# Reading an antibody interface, substitution by substitution

The starting design is an antibody Fv modelled against a plasmid stabilization system protein from Pirellulales, where it sits across a strand and two helices.

Target: MAKVVWSEEALDWMQLIDSYLGEVSPQAAVRTLEGILQQVEMLGDHPRIGGRLPKWDPREVRSKLYGKYQIIYEVDADDGVRVLAVIHGAMDIRRMRF

Starting design: VH: EVKLQESGPGLVAPSQSLSITCTVSGFSLTSYAVNWVRQPPGKGLEWLGMIWSRGRTSYNSALKSRLSISKDNSKSQVFLKMNSLQTDDTARYYCARLSQEPFGFGMDYWGQGTSVTVSS VL: DIELTQSPASLAVSLGQRATISCRASKSLSGLSYLQIFWYQQKPGQPPKLLIYLVSKRLSGVPDRFWGSGSGTDFTLNIHPVEEEDAATYYCQHAEFWILTFGAGTKLEIK

The predicted pose of the binder on its target:
Amino acid sequence: MAKVVWSEEALDWMQLIDSYLGEVSPQAAVRTLEGILQQVEMLGDHPRIGGRLPKWDPREVRSKLYGKYQIIYEVDADDGVRVLAVIHGAMDIRRMRF
Amino acid sequence: EVKLQESGPGLVAPSQSLSITCTVSGFSLTSYAVNWVRQPPGKGLEWLGMIWSRGRTSYNSALKSRLSISKDNSKSQVFLKMNSLQTDDTARYYCARLSQEPFGFGMDYWGQGTSVTVSS
Amino acid sequence: DIELTQSPASLAVSLGQRATISCRASKSLSGLSYLQIFWYQQKPGQPPKLLIYLVSKRLSGVPDRFWGSGSGTDFTLNIHPVEEEDAATYYCQHAEFWILTFGAGTKLEIK
Repeated sequence: MAKVVWSEEALDWMQLIDSYLGEVSPQAAVRTLEGILQQVEMLGDHPRIGGRLPKWDPREVRSKLYGKYQIIYEVDADDGVRVLAVIHGAMDIRRMRF
Repeated sequence: EVKLQESGPGLVAPSQSLSITCTVSGFSLTSYAVNWVRQPPGKGLEWLGMIWSRGRTSYNSALKSRLSISKDNSKSQVFLKMNSLQTDDTARYYCARLSQEPFGFGMDYWGQGTSVTVSS
Repeated sequence: DIELTQSPASLAVSLGQRATISCRASKSLSGLSYLQIFWYQQKPGQPPKLLIYLVSKRLSGVPDRFWGSGSGTDFTLNIHPVEEEDAATYYCQHAEFWILTFGAGTKLEIK
């Protein structure tokens, strides 16, 4: 099975999404967070399905869209996936550091 | 191999301070958060707090005024300090790593714990 | 602050039967907070071992006879069929905004 690791920052982002959506609909928050978890699980099988973000080269950082969110992740030499962030699509990822 | 090992004073007098060191190997404190958990004899687990890889801390609200968690990344050590000890602080003290596989706030690796007795 | 109430405090179950261990949250859980339910097994003289994460997901190497379920305030750990090696104390754990809380534990004995 492909290795998928969640960074501490990615945990923070998931908590922020929960807080945001929970104000509107706790049920929508659960569905969205479960959907993100399922997408990340799929990245373990298909680590390069997301688009490459060349800013972090030579680190292989990629982005996979899920609804209004971007799953920002890194692929390591063994095709393992490390989730770096889960951000709202309007955010400028070029200002982020990982 | 991931390992955590606690080292503490064993016996401490009431009103004194407790200092326990958790030494880790097989992972980096710059990548993983570490928790402190205690267990009084014959009783259940009580989470004390954690320190994140970048140094942010969170604490059990009931104990926060008496707790301090710090670390030294270069020595692979996490420190627990607890002030104003009383006899009901007698427990086995564990450190435990916050999981990154799988997702969430579960603790995947634990030390064996160190026994601390608070007695006159 | 969420409190977790485990019941029963102890139970004795015959080999091959089902053990059901309850964990009740002091308020209804939703969103990420709902997903942050974990179960641990602790045998005498050993540290706790994580079995179940995110309410119902088993860690690798945990037998299929263990499963978790629940929603809202009520969460359970089930063991079926119970084997001798399952004699232990079981703890539920919750996490909310980087604060973790344990239930008081449930001791399982094999009769």

Numbering runs sequentially along each chain. Binder residues carry VH or VL; unprefixed residues are the target's. CDR-H3 lies along the strand at K3, V5 and W6 and reaches the hydrophobic L11, M14 and L37. CDR-H2 faces the acidic E8, E9 and D12, while VL loops cover D12, Q15 and D18.

All structures and outcomes here are computed, not measured, and real binding may differ. Each mutant is compared with the parent, the best design so far.

## 1. VH L98P

Problem: What is VH L98P likely to do to binding?

Solution: Likely diminish it greatly. This CDR-H3 leucine only grazes L11, yet the mutant has no reliable pose. Proline may distort the base of the loop.

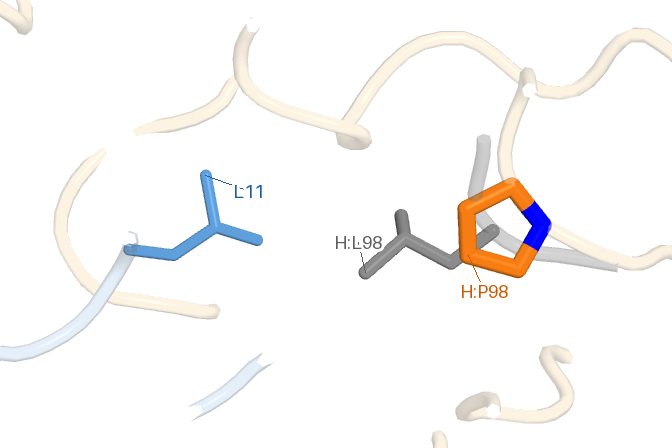
VH L98P near L11, overlaid on the parent's pose, with the old side chain gray, the new orange and target residues blue. The close-ups each come from a single predicted structure, whose polar contacts are dashed; a bond that most other predictions lack is treated as absent in the text.

## 2. VH G104N

Problem: Any predicted binding penalty from VH G104N?

Solution: Yes, a large one. The CDR-H3 glycine just brushes L11, and asparagine leaves the placement uncertain. The loop may need glycine's flexibility or small size.

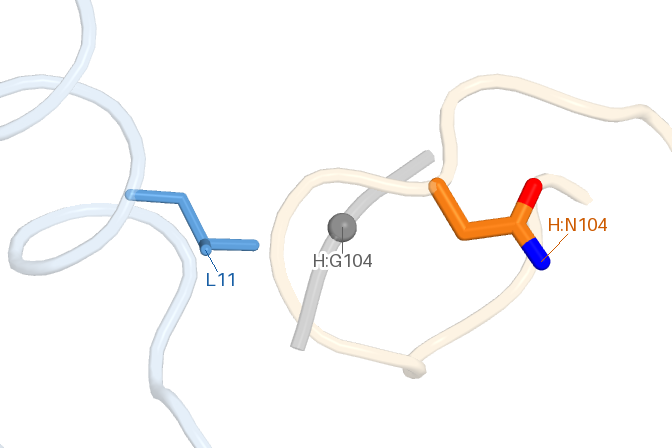
VH G104N near L11.

## 3. VH Q100R

Problem: Is VH Q100R predicted to improve on the parent?

Solution: No, it is a long step backward. In CDR-H3, the glutamine rests against V5 and W6, pairs backbones with W6 and hydrogen-bonds to R82. The mutant has no dependable pose, perhaps because arginine fits poorly and repels R82.

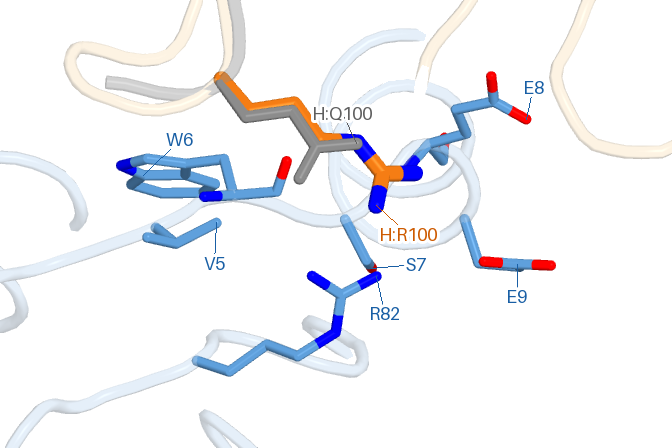
VH Q100R overlaid on the parent's pose, near V5, W6 and R82.

## 4. VL G31I/L35R

Problem: The computed verdict on VL G31I/L35R?

Solution: Strongly detrimental. In CDR-L1, the glycine skims D18, V30 and L33, and the leucine skims E34 and L37. No clear pose emerges. Crowding is plausible, but neither substitution can be singled out.

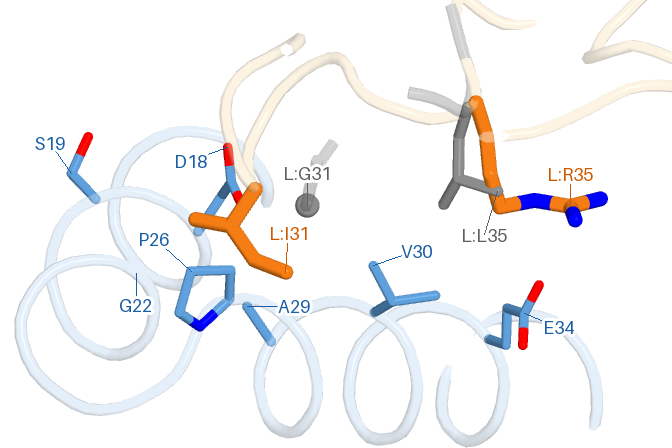
VL G31I/L35R overlaid on the parent's pose, near D18, V30 and E34.

## 5. VL G31H

Problem: How is VL G31H likely to affect binding?

Solution: It likely diminishes it. Replacing this glycine alone also leaves the pose unresolved, suggesting little room for a ring beside D18 and V30.

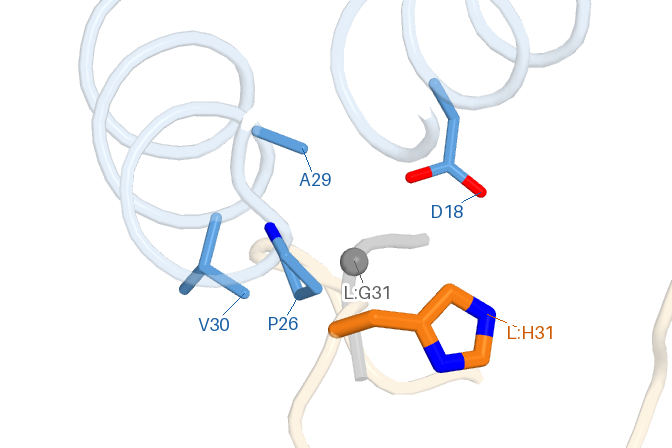
VL G31H overlaid on the parent's pose, near D18 and V30.

## 6. VH Y32R/Q100N

Problem: Is a binding penalty expected from VH Y32R/Q100N?

Solution: Yes, a heavy one. The CDR-H1 tyrosine hardly meets E8, and the mutant cannot be placed reliably. Asparagine may be too short to reproduce glutamine's strand contacts, though either substitution could be responsible.

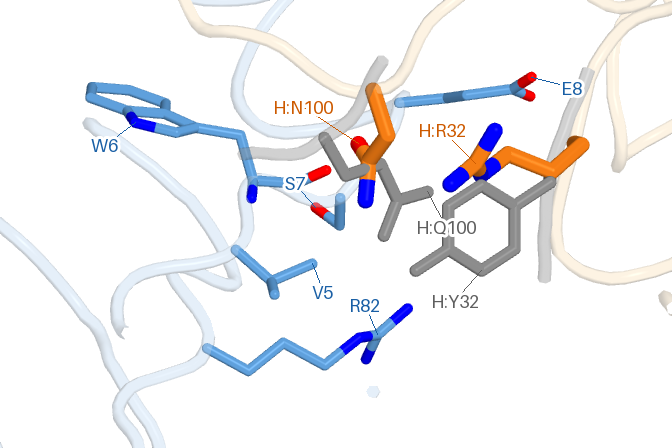
VH Y32R/Q100N near V5, W6, E8 and R82.

## 7. VH W52R/VL W98Y

Problem: Is VH W52R/VL W98Y predicted to be an improvement?

Solution: Yes, a large one. In CDR-H2, tryptophan simply lies against E8; arginine keeps that contact and forms salt bridges with E8 and D12. In CDR-L3, tyrosine retains the D12 hydrogen bond and shifts its packing from D12 and Q15 to E8, L11 and D12.

The backbone hydrogen bond from VH A33 to E8 and the salt bridge from VH R56 to D12 disappear. Charge pairing plausibly compensates, but this pair alone cannot assign credit. The mutant becomes the parent.

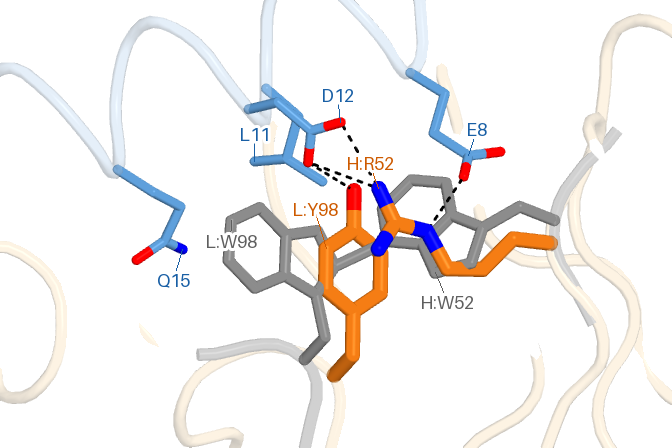
VH W52R/VL W98Y near E8, L11, D12 and Q15.

## 8. VH S53D

Problem: The predicted verdict on VH S53D?

Solution: Strongly detrimental. This CDR-H2 serine hydrogen-bonds to E8 through backbone and side chain. Aspartate gives no trustworthy pose, probably because it swaps a donor for a negative charge beside an acid.

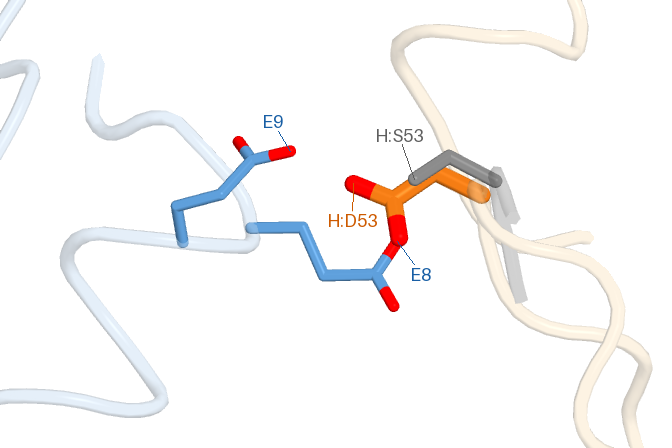
VH S53D overlaid on the parent's pose, near E8 and E9.

## 9. VH Q100G/G104F

Problem: What is VH Q100G/G104F likely to do to binding?

Solution: Likely weaken it sharply, with no settled pose. The mutant removes the side chain lying against V5 and W6 and adds bulk where glycine has no lasting contact. Either could disrupt CDR-H3.

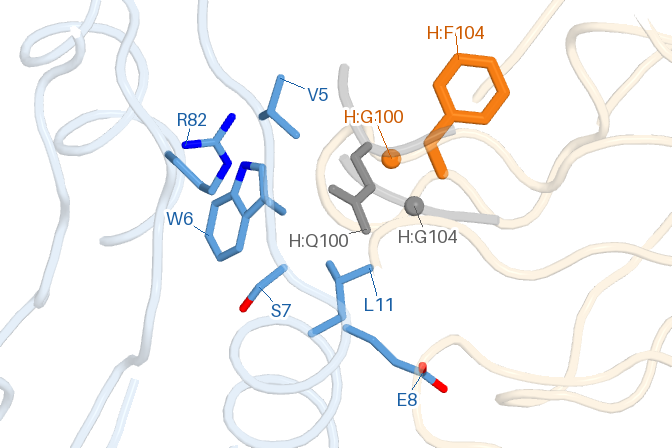
VH Q100G/G104F near V5, W6 and L11.

## 10. VH R52Y

Problem: Any modelled binding penalty from VH R52Y?

Solution: Yes, a large one. Tyrosine still touches E8 but loses both salt bridges. VH A33 regains its E8 bond, while VL Y98 loses contact with L11. Positive charge appears to matter here more than packing.

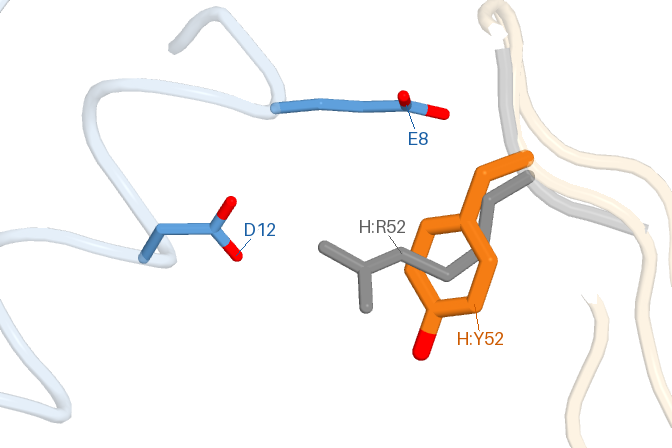
VH R52Y near E8 and D12.

## 11. VL Y98A

Problem: Is VL Y98A predicted to beat the parent?

Solution: No, it is a step backward. Alanine merely grazes Q15, giving up the D12 hydrogen bond and packing against E8, L11 and D12. VH Q100 also leaves V5, although VH A33 recovers its E8 bond. The site seems to need a large side chain.

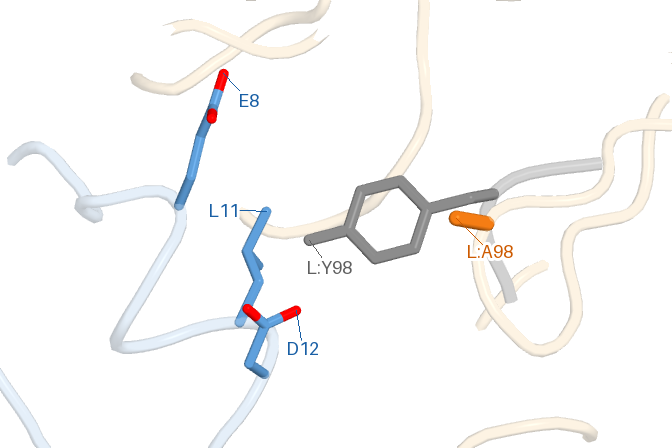
VL Y98A near E8, L11 and D12.

## 12. VH E101R

Problem: The computed verdict on VH E101R?

Solution: Strongly detrimental. The CDR-H3 glutamate sits against K3. Arginine extends to V4 and V5 too, but neighboring VH Q100 loses its V5 and W6 packing while gaining a hydrogen bond to the W6 backbone. VL Y98 also loses L11. A positive charge beside K3 may unsettle the loop.

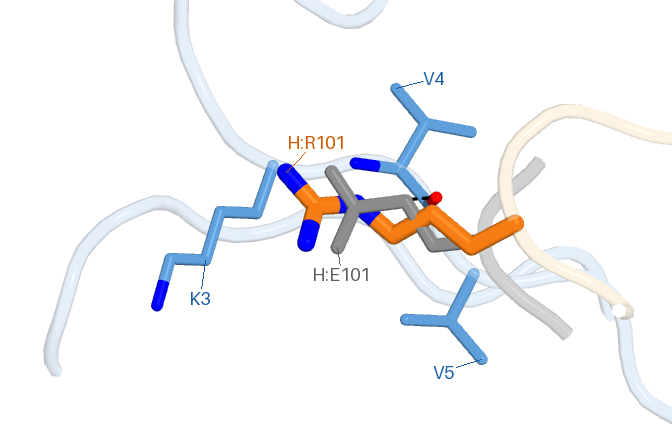
VH E101R near K3, V4 and V5.

## 13. VL V55I

Problem: How is VL V55I likely to affect binding?

Solution: It likely enhances it. Neither residue at this CDR-L2 position touches the target consistently, so contacts do not explain the gain. The mutant becomes the parent.

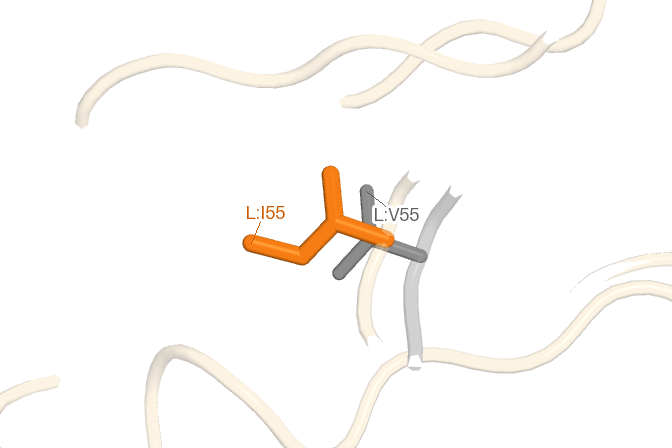
VL V55I, with no target residue close enough to draw.

## 14. VL Y98W

Problem: Is a binding penalty expected from VL Y98W?

Solution: None; a bonus is predicted. In this parent, tyrosine meets L11 and hydrogen-bonds to D12. The restored tryptophan covers E8, L11 and D12 and hydrogen-bonds to D12 and Q15. VH E101 gains V5 contact and VH P102 a backbone hydrogen bond to W6, while VH R52 stops packing against E8 and VH F103 against M14.

The larger ring seems to fit better, which also points to VH W52R as the source of the earlier pair's gain. The mutant becomes the parent.

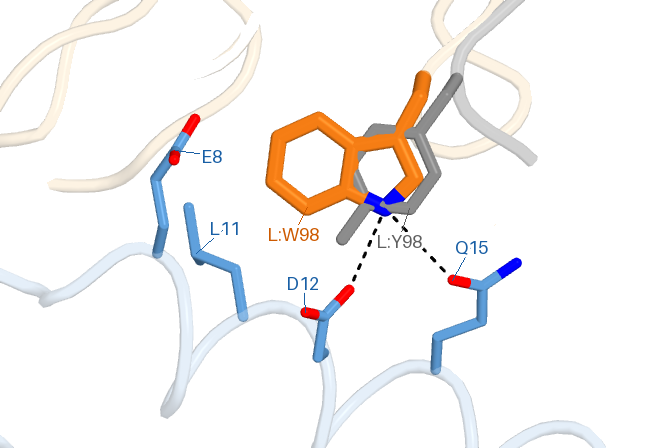
VL Y98W near E8, L11, D12 and Q15.

## 15. VH R52W/F103L

Problem: Is VH R52W/F103L predicted to improve on the parent?

Solution: No, it falls far behind and has no convincing pose. It removes the charge pairing with E8 and D12 and shrinks the CDR-H3 side chain nestled against W6, L11 and L37. Their separate costs are unknown.

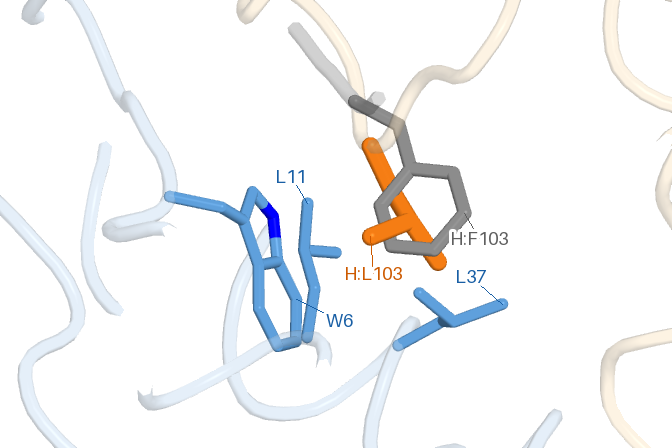
VH F103L near W6, L11 and L37.

## 16. VL L32P

Problem: The predicted verdict on VL L32P?

Solution: Detrimental. The CDR-L1 leucine contacts M14 and D18, and its backbone hydrogen-bonds to D18. Proline touches D18, A29 and L33 but loses M14 and that bond, plausibly because it lacks a backbone NH. VH R52 regains its E8 packing, apparently too little to compensate.

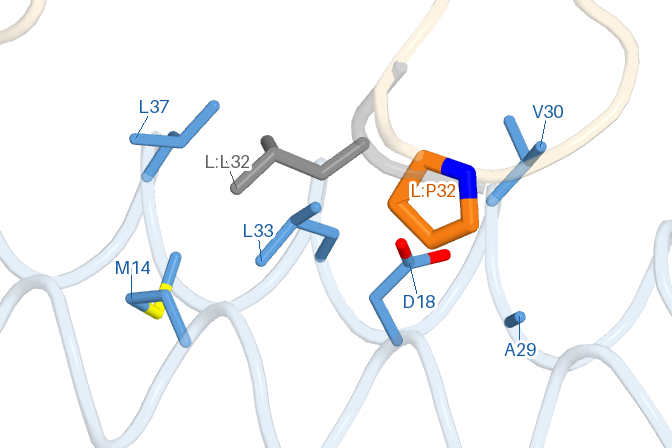
VL L32P near M14, D18, A29 and L33.

## What this target wants

The best design comes from trial 14 and differs from the start by VH W52R and VL V55I. Its predicted binding is far better, with a confidently modelled interface.

Final design: VH: EVKLQESGPGLVAPSQSLSITCTVSGFSLTSYAVNWVRQPPGKGLEWLGMIRSRGRTSYNSALKSRLSISKDNSKSQVFLKMNSLQTDDTARYYCARLSQEPFGFGMDYWGQGTSVTVSS VL: DIELTQSPASLAVSLGQRATISCRASKSLSGLSYLQIFWYQQKPGQPPKLLIYLISKRLSGVPDRFWGSGSGTDFTLNIHPVEEEDAATYYCQHAEFWILTFGAGTKLEIK

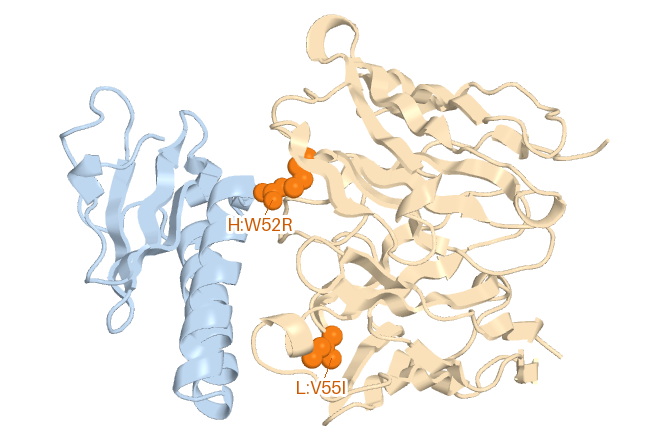
The final complex, with the target pale blue, the binder pale orange and side chains that differ from the start as orange spheres.

The predictions favor complementary charges: arginine at VH 52 for E8 and D12, and glutamate at VH 101 for K3. They favor serine at VH 53 to hydrogen-bond with E8, glutamine at VH 100 along W6, and a large aromatic donor, preferably tryptophan, at VL 98. Leucine at VL 32 covers M14 and keeps the D18 backbone bond. VH F103 and VH F105 supply hydrophobic contact around L11, and VL K57 pairs with E41, though none is tested alone. Isoleucine at VL 55 is favored for reasons that remain unclear.

The predictions argue against like charges beside E8, K3 or R82, proline at VH 98 or VL 32, and larger replacements for the glycines at VH 104 and VL 31.